The target is a UrcA family protein from Hoeflea.

Target sequence: MKKLIAATALATLFATSAFAEGVQEYNRTAMETMAEGDTAVVDIMMDAEGNDREDADFQARWDAATPEQQAKLRDTCARGIEEKVEFSETGAARCKIVTEN

Starting minibinder sequence: SVVEVVENDPDFIELKKIIEKLREKVESGGKVSEEERKDVYRRLFDLHMKYQKIYKDPKLLNAAARVIATLLKMFKAILAQ

Co-folded model of the target and the binder:
């Protein structure tokens, strides 16, 4: 089976440093759209302004999420990866973690 | 400007009309169907993907996202009543 992660595809999936710094509003609204308006699910990953949660905060929110919210976030992330949404670097890493576990 | 580009995009205009019709439906006592809800989110997503490809400057992409977000906010308000 061919890996979905190629150097070029990774660059498409992971925003450059400039992208990661400047795309908070896009990141938030795109994520809310993929989650079909489920702000509780998006809030696990980022604040209302689209700033990614710190690692400890993300972990705490993930651990507190219901199984349904965890499943929704996995599905949201899987969709974003398949559709080549340009996540922040942090968001892309977290989406990879939740979809691979 | 990015605002003018997005607001004059036929896809944006059509989605705005769809959302405004859904607002009228809910104000008249109706409900947004699951099919209508999914169609709005699909159209919102398509707009995000379009502008992700057009605007490589993060400031411009964020500006486009803010304009698209006005439709998302309108729709969420309809769903909340």
């Amino acid at each position: 089976m061919k890996k979905l992660i190629a150097a070029t595809a990774l660059a498409t999936l992971f925003a450059t440093s400039a992208f990661a710094e400047g795309v908070q509003e896009y990141n938030r609204t795109a994520m809310e759209t993929m989650a079909e308006g489920d702000t509780a699910v998006v809030d696990i990953m980022m604040d209302a302004e689209g700033n990614d949660r710190e690692d400890a905060d993300f972990q705490a929110r993930w651990d507190a999420a219901t199984p349904e919210q965890q499943a929704k976030l996995r599905d949201t992330c899987a969709r974003g990866i398949e559709e080549k949404v340009e996540f922040s670097e942090t968001g892309a890493a977290r989406c990879k973690i939740v979809t691979e576990n | 400007s990015v605002v003018e580009v997005v607001e004059n995009d036929p896809d944006f205009i059509e989605l705005k009309k769809i959302i405004e019709k859904l607002r009228e439906k809910v104000e008249s006592g109706g409900k947004v169907s699951e099919e209508e809800r999914k169609d709005v989110y699909r159209r919102l997503f398509d707009l995000h993907m379009k502008y992700q490809k057009i605007y490589k400057d993060p400031k411009l992409l964020n500006a486009a996202a803010r304009v698209i977000a006005t439709l998302l906010k309108m729709f969420k308000a309809i769903l909340a009543q």

Every structure and outcome here is a computed prediction, and none has been measured.

What happens to binding in the Ala65Leu mutant?

Result: It likely goes down sharply. Ala65, on binder helix 4, rests against target Tyr26, and with leucine there the binder cannot be placed reliably. The spot probably has little room for a larger side chain. The starting design remains the template, the design on which edits are made.

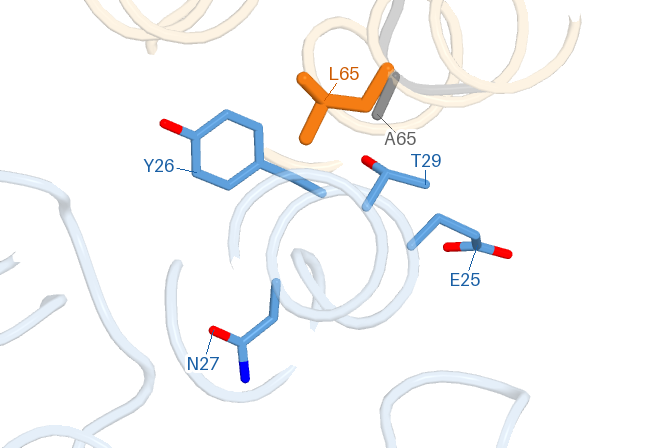
Ala65Leu laid onto the earlier pose, with the old side chain gray, the new one orange, and target Glu25, Tyr26, Asn27 and Thr29 blue. The close-ups each come from a single predicted structure, whose polar contacts are dashed; the description keeps to bonds found in a majority of the models.

Does Lys73Asp/Lys76Gln strengthen the binder's modelled hold on the target?

Result: No, predicted binding gets much weaker. On helix 4, Lys73 has no steady partner, while Lys76 forms a salt bridge with target Glu32. The mutant sits differently, with Gln76 at target Phe19 and Glu21, and Asp73 grazing target Ser17 to Phe19. Losing positive charge may suit this acidic surface poorly, though neither edit is tested alone.

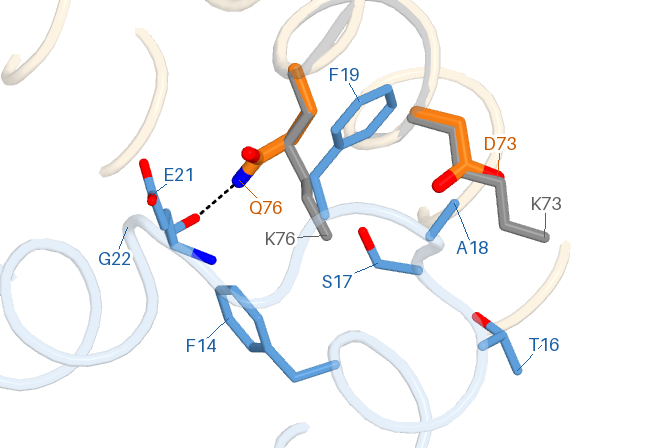
Lys73Asp/Lys76Gln, with the old binder laid onto the new pose, near target Phe14, Thr16 to Phe19, Glu21 and Gly22.

Is His48Pro/Leu61Arg worth synthesizing if the goal is tighter predicted binding?

Result: No, it is expected to bind far worse. His48 on helix 3 and Leu61 on helix 4 both touch target Tyr26, and His48 also hydrogen-bonds to target Thr29. No convincing complex emerges for the mutant. Proline may disrupt the helix, arginine may bring charge into a nonpolar contact, or both.

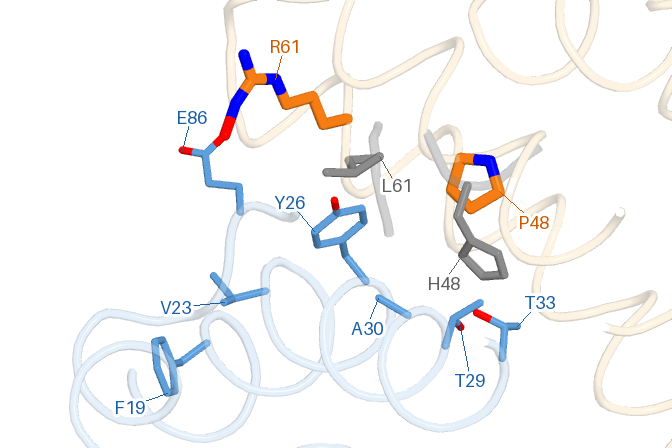
His48Pro/Leu61Arg, with target residues including Tyr26, Thr29 and Ala30.

True or false: relative to the template, Ser28Lys/Leu60Ala would favor binding.

Result: True, and the predicted gain is large. Neither position 28 on helix 2 nor position 60 on helix 4 touches the target steadily, before or after, so the contacts do not explain the gain. Both edits are carried into the new template.

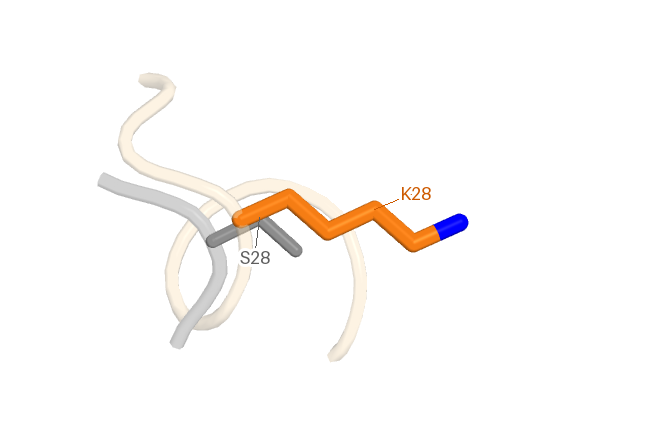
Ser28Lys, with no target residue near enough to draw.

Is Asn62Lys harmful or helpful?

Result: Very harmful, the prediction suggests. Asn62, on helix 4, hydrogen-bonds to the backbone of target Gly22, Glu25 and Tyr26. Lysine still touches the first two but makes none of those bonds. A short amide seems to fit here better than a long, charged chain, even beside a glutamate.

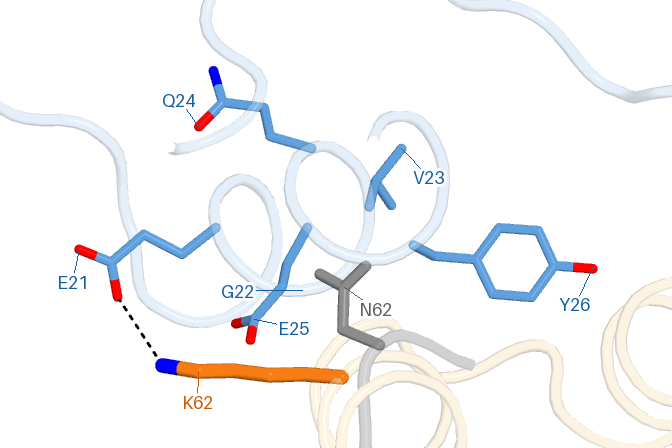
Asn62Lys beside target Glu21 through Tyr26.

May I ask whether Asn62Phe is bad news for binding?

Result: Yes, it is predicted to be very bad news. The ring lies against target Phe19, Gly22, Val23 and Tyr26, but cannot supply asparagine's hydrogen bonds. Binder Arg37 and Lys38 also lose their salt bridges to target Glu36. Nonpolar contact apparently does not repay these polar losses.

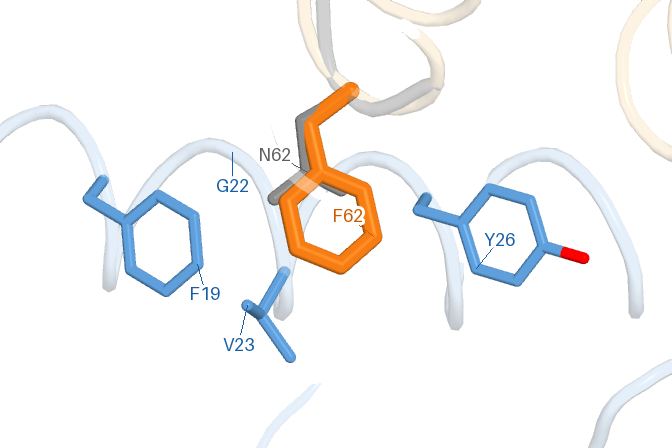
Asn62Phe, with the old binder laid onto the new pose, near target Phe19, Gly22, Val23 and Tyr26.

What happens to binding with Arg37Tyr/Phe45Tyr?

Result: It likely falls a long way. On helix 3, Arg37 pairs with target Glu36, and Phe45 nestles among target Met34, Glu83 and Val85. The mutant finds no dependable placement. The lost charge could be responsible, as could a hydroxyl forced into a largely nonpolar contact.

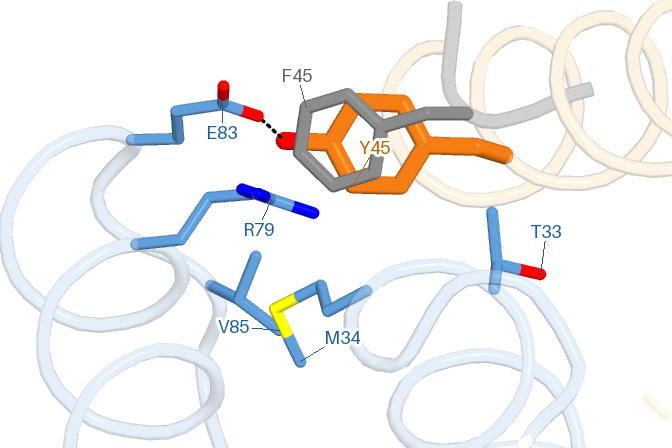
Phe45Tyr among target Thr33, Met34, Arg79, Glu83 and Val85.

Does Met49Phe/Asn62Phe tighten the binder's predicted grip?

Result: No, modelled binding is far weaker. Met49, on helix 3, touches target Val85, and phenylalanine extends that contact to target Ala30 and Met34. Phe62 again gives up the bonds to the target backbone. Since Asn62Phe fares badly alone, we can say only that Met49Phe does not rescue it.

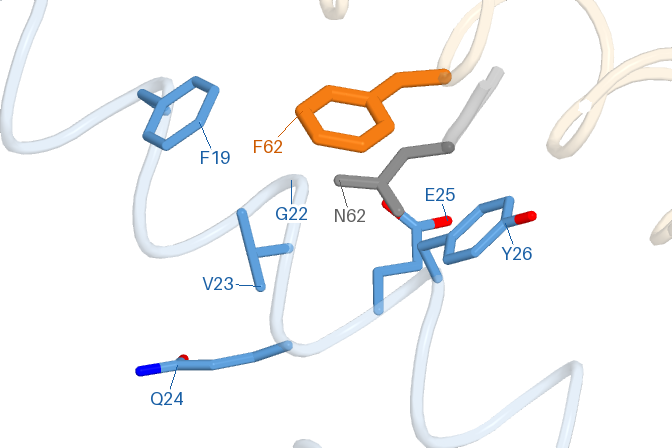
Asn62Phe beside target Phe19 and Gly22 through Tyr26.

Would His48Ala be worth making for tighter computed binding?

Result: Probably not, as predicted binding looks unchanged. Alanine keeps contact with target Tyr26 and Ala30 but loses the hydrogen bond to target Thr29. Elsewhere, binder Gln52 loses some contacts, while binder Arg42 gains a salt bridge to target Glu83. Histidine's bond seems dispensable, although these shifts may mask a cost. The template keeps His48.

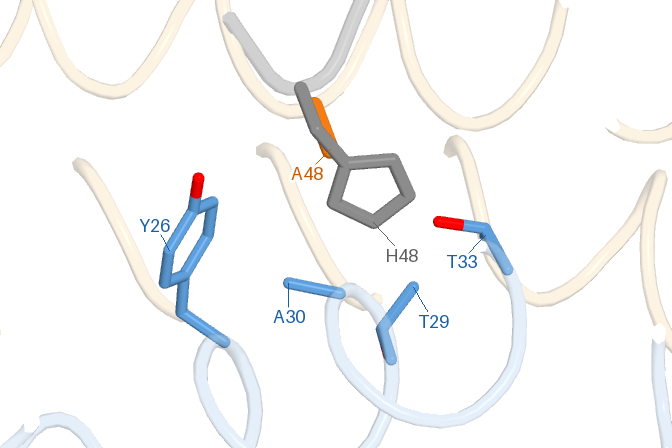
His48Ala facing target Tyr26, Thr29, Ala30 and Thr33.

True or false: Asn62Tyr/Arg66Leu would improve on the template.

Result: False; it is expected to disfavor binding strongly. These helix 4 edits remove both Asn62's bonds to the target backbone and Arg66's salt bridge with target Glu25, and the mutant's position on the target is uncertain. Given the other edits at 62, losing asparagine may be explanation enough.

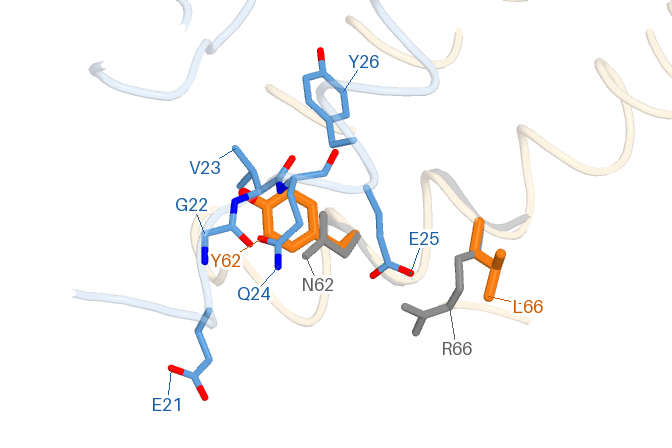
Asn62Tyr/Arg66Leu laid onto the earlier pose, beside target Glu21 through Tyr26.

Does Leu61Gly help or harm?

Result: It harms predicted binding greatly. Leu61 leans on target Tyr26, which glycine hardly reaches, and the salt bridges to target Glu36 disappear too. Glycine probably costs nonpolar contact with the ring, and its flexibility may loosen helix 4.

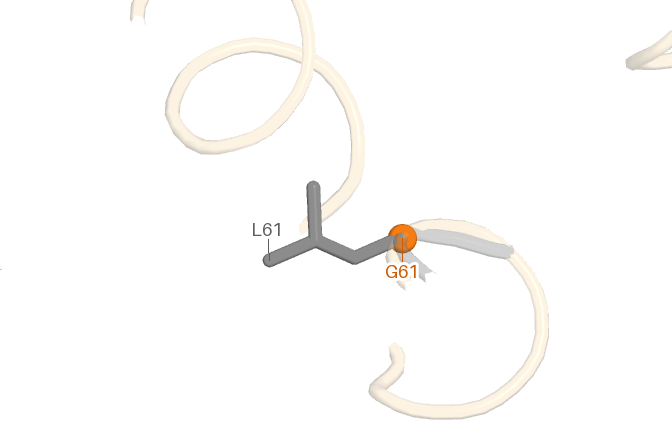
Leu61Gly, with the old binder laid onto the new pose and no target residue near enough to draw.

Is Met49Leu bad news for the binder?

Result: Yes, computed binding is weaker. Methionine touches target Val85, whereas leucine touches target Glu83 instead. The shorter, branched side chain perhaps cannot reach the valine and is left with a less suitable, charged neighbor.

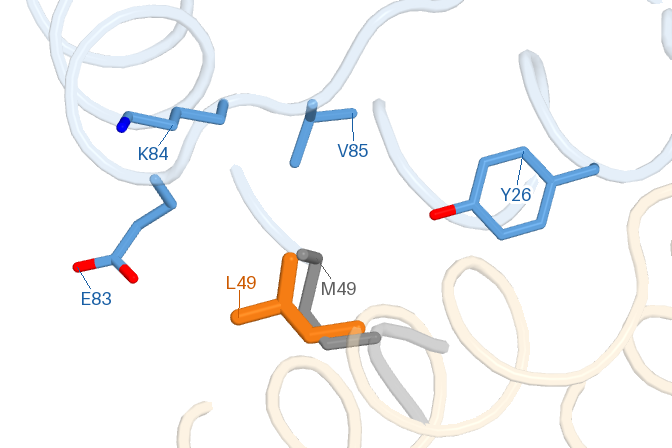
Met49Leu near target Tyr26, Glu83, Lys84 and Val85.

What happens to binding in the His48Leu mutant?

Result: It likely goes up. Leucine gives up the hydrogen bonds to target Tyr26 and Thr29, yet still lies against both and against target Ala30, and now reaches target Thr33. With alanine neutral here, this suggests that covering the ring and methyl groups of this patch matters more than hydrogen bonding. His48Leu joins the template.

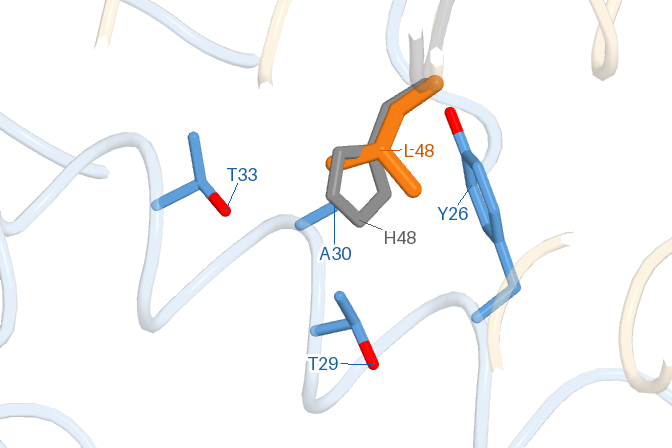
His48Leu facing target Tyr26, Thr29, Ala30 and Thr33.

Does Leu61Met/Ala65Thr strengthen the modelled hold on the target?

Result: No, the predicted hold is much weaker. Met61 still meets target Tyr26, while Thr65 touches target Glu25 and Thr29 as well as that ring. Binder Asn62 loses its bond to the backbone of target Glu25. Crowding at 65 would fit with Ala65Leu, but methionine may share the blame.

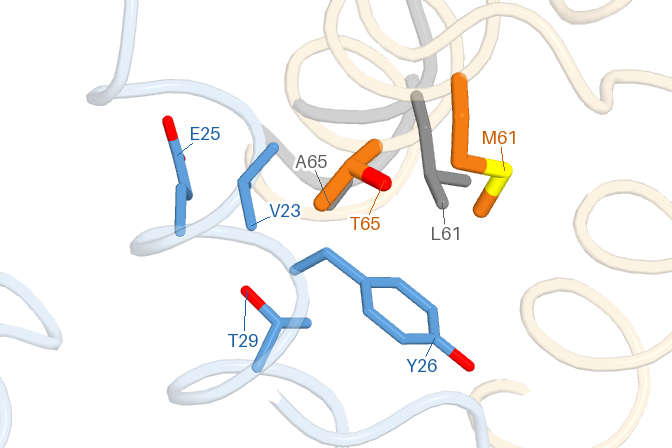
Leu61Met/Ala65Thr beside target Val23, Glu25, Tyr26 and Thr29.

Is Ala69Tyr worth synthesizing for higher predicted affinity?

Result: Probably not; computed binding stays about level. Ala69, on helix 4, only brushes target Thr29, whereas tyrosine settles against it and hydrogen-bonds to target Glu32. The new bond may do little more than replace bonds to water. The template keeps alanine.

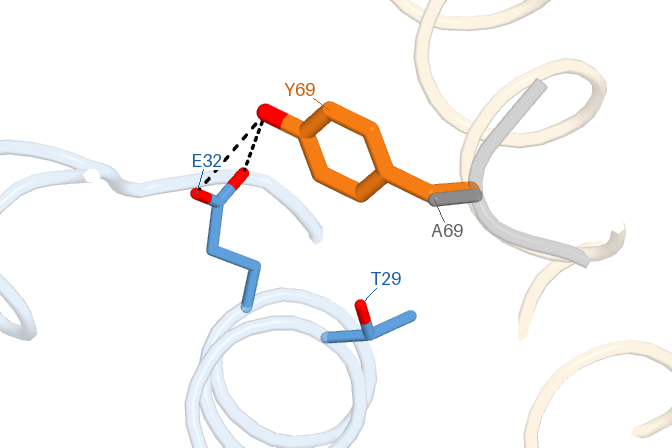
Ala69Tyr with target Thr29 and Glu32.

True or false: Leu44Ile/Gln52Asn would favor binding over the template.

Result: False; it is predicted to disfavor binding. On helix 3, Ile44 meets target Thr33 more fully than leucine does, but binder Leu48 loses that contact. Gln52 hydrogen-bonds to target Tyr26 and to the backbone of target Lys84 and Glu86, while Asn52 merely touches the tyrosine. Asparagine may be too short to span the gap, though the two edits cannot be separated.

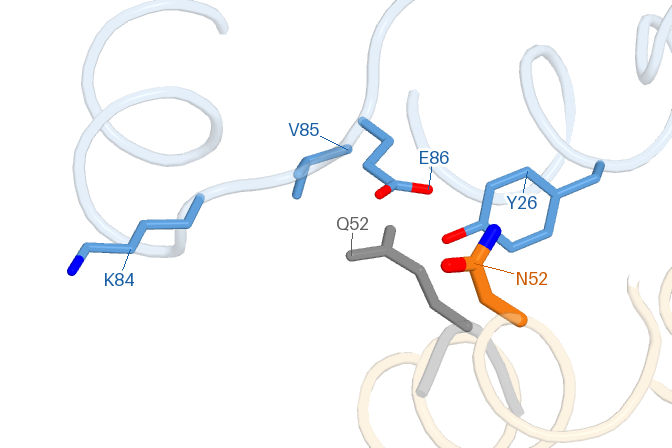
Gln52Asn near target Tyr26, Lys84, Val85 and Glu86.

Might Tyr41Lys be bad news for binding?

Result: Yes, the predicted loss is large. Tyr41, on helix 3, covers target Thr33, Glu36 and Gly37 and hydrogen-bonds to the glutamate's backbone. With lysine, no trustworthy arrangement appears. A complementary charge seems a poor substitute for the broad ring and its hydroxyl.

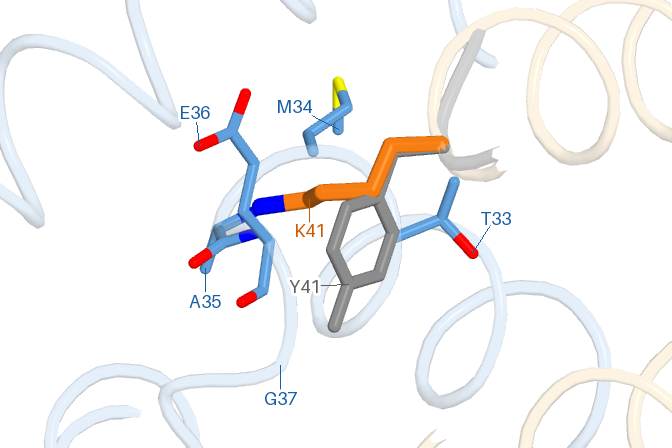
Tyr41Lys laid onto the earlier pose, beside target Thr33 through Gly37.

The best design overall carries Ser28Lys/His48Leu/Leu60Ala. It is predicted to bind far better than the start, with a confidently modelled interface.

Final sequence: SVVEVVENDPDFIELKKIIEKLREKVEKGGKVSEEERKDVYRRLFDLLMKYQKIYKDPKALNAAARVIATLLKMFKAILAQ

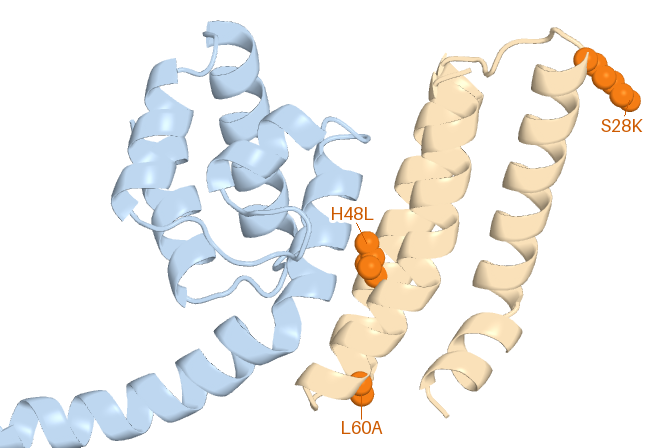
The final complex, with the target pale blue, the binder pale orange, and side chains that differ from the start as orange spheres.

So what does this target want? The predictions favor a binder whose helices 3 and 4 surround target Tyr26 with nonpolar side chains: leucine at 48 and 61, and a small alanine at 65. They favor amides that reach the target backbone, Asn62 and probably Gln52, along with Tyr41 over target Glu36 and Met49 against target Val85. The best design also keeps Phe45 on target Met34, and positive residues at 37, 38, 66 and 76 opposite target Glu36, Glu25 and Glu32, though none of these is tested alone. Binder Lys28 and Ala60 are favored as a pair, for reasons the contacts leave open.

The predictions disfavor replacing binder Asn62, enlarging Ala65, cutting Leu61 down to glycine or trading Tyr41 for lysine. Extra contact is not enough by itself: it accompanies a predicted gain with Leu48, no change with Tyr69, and a large loss with Phe62, where it displaces hydrogen bonds to the target backbone.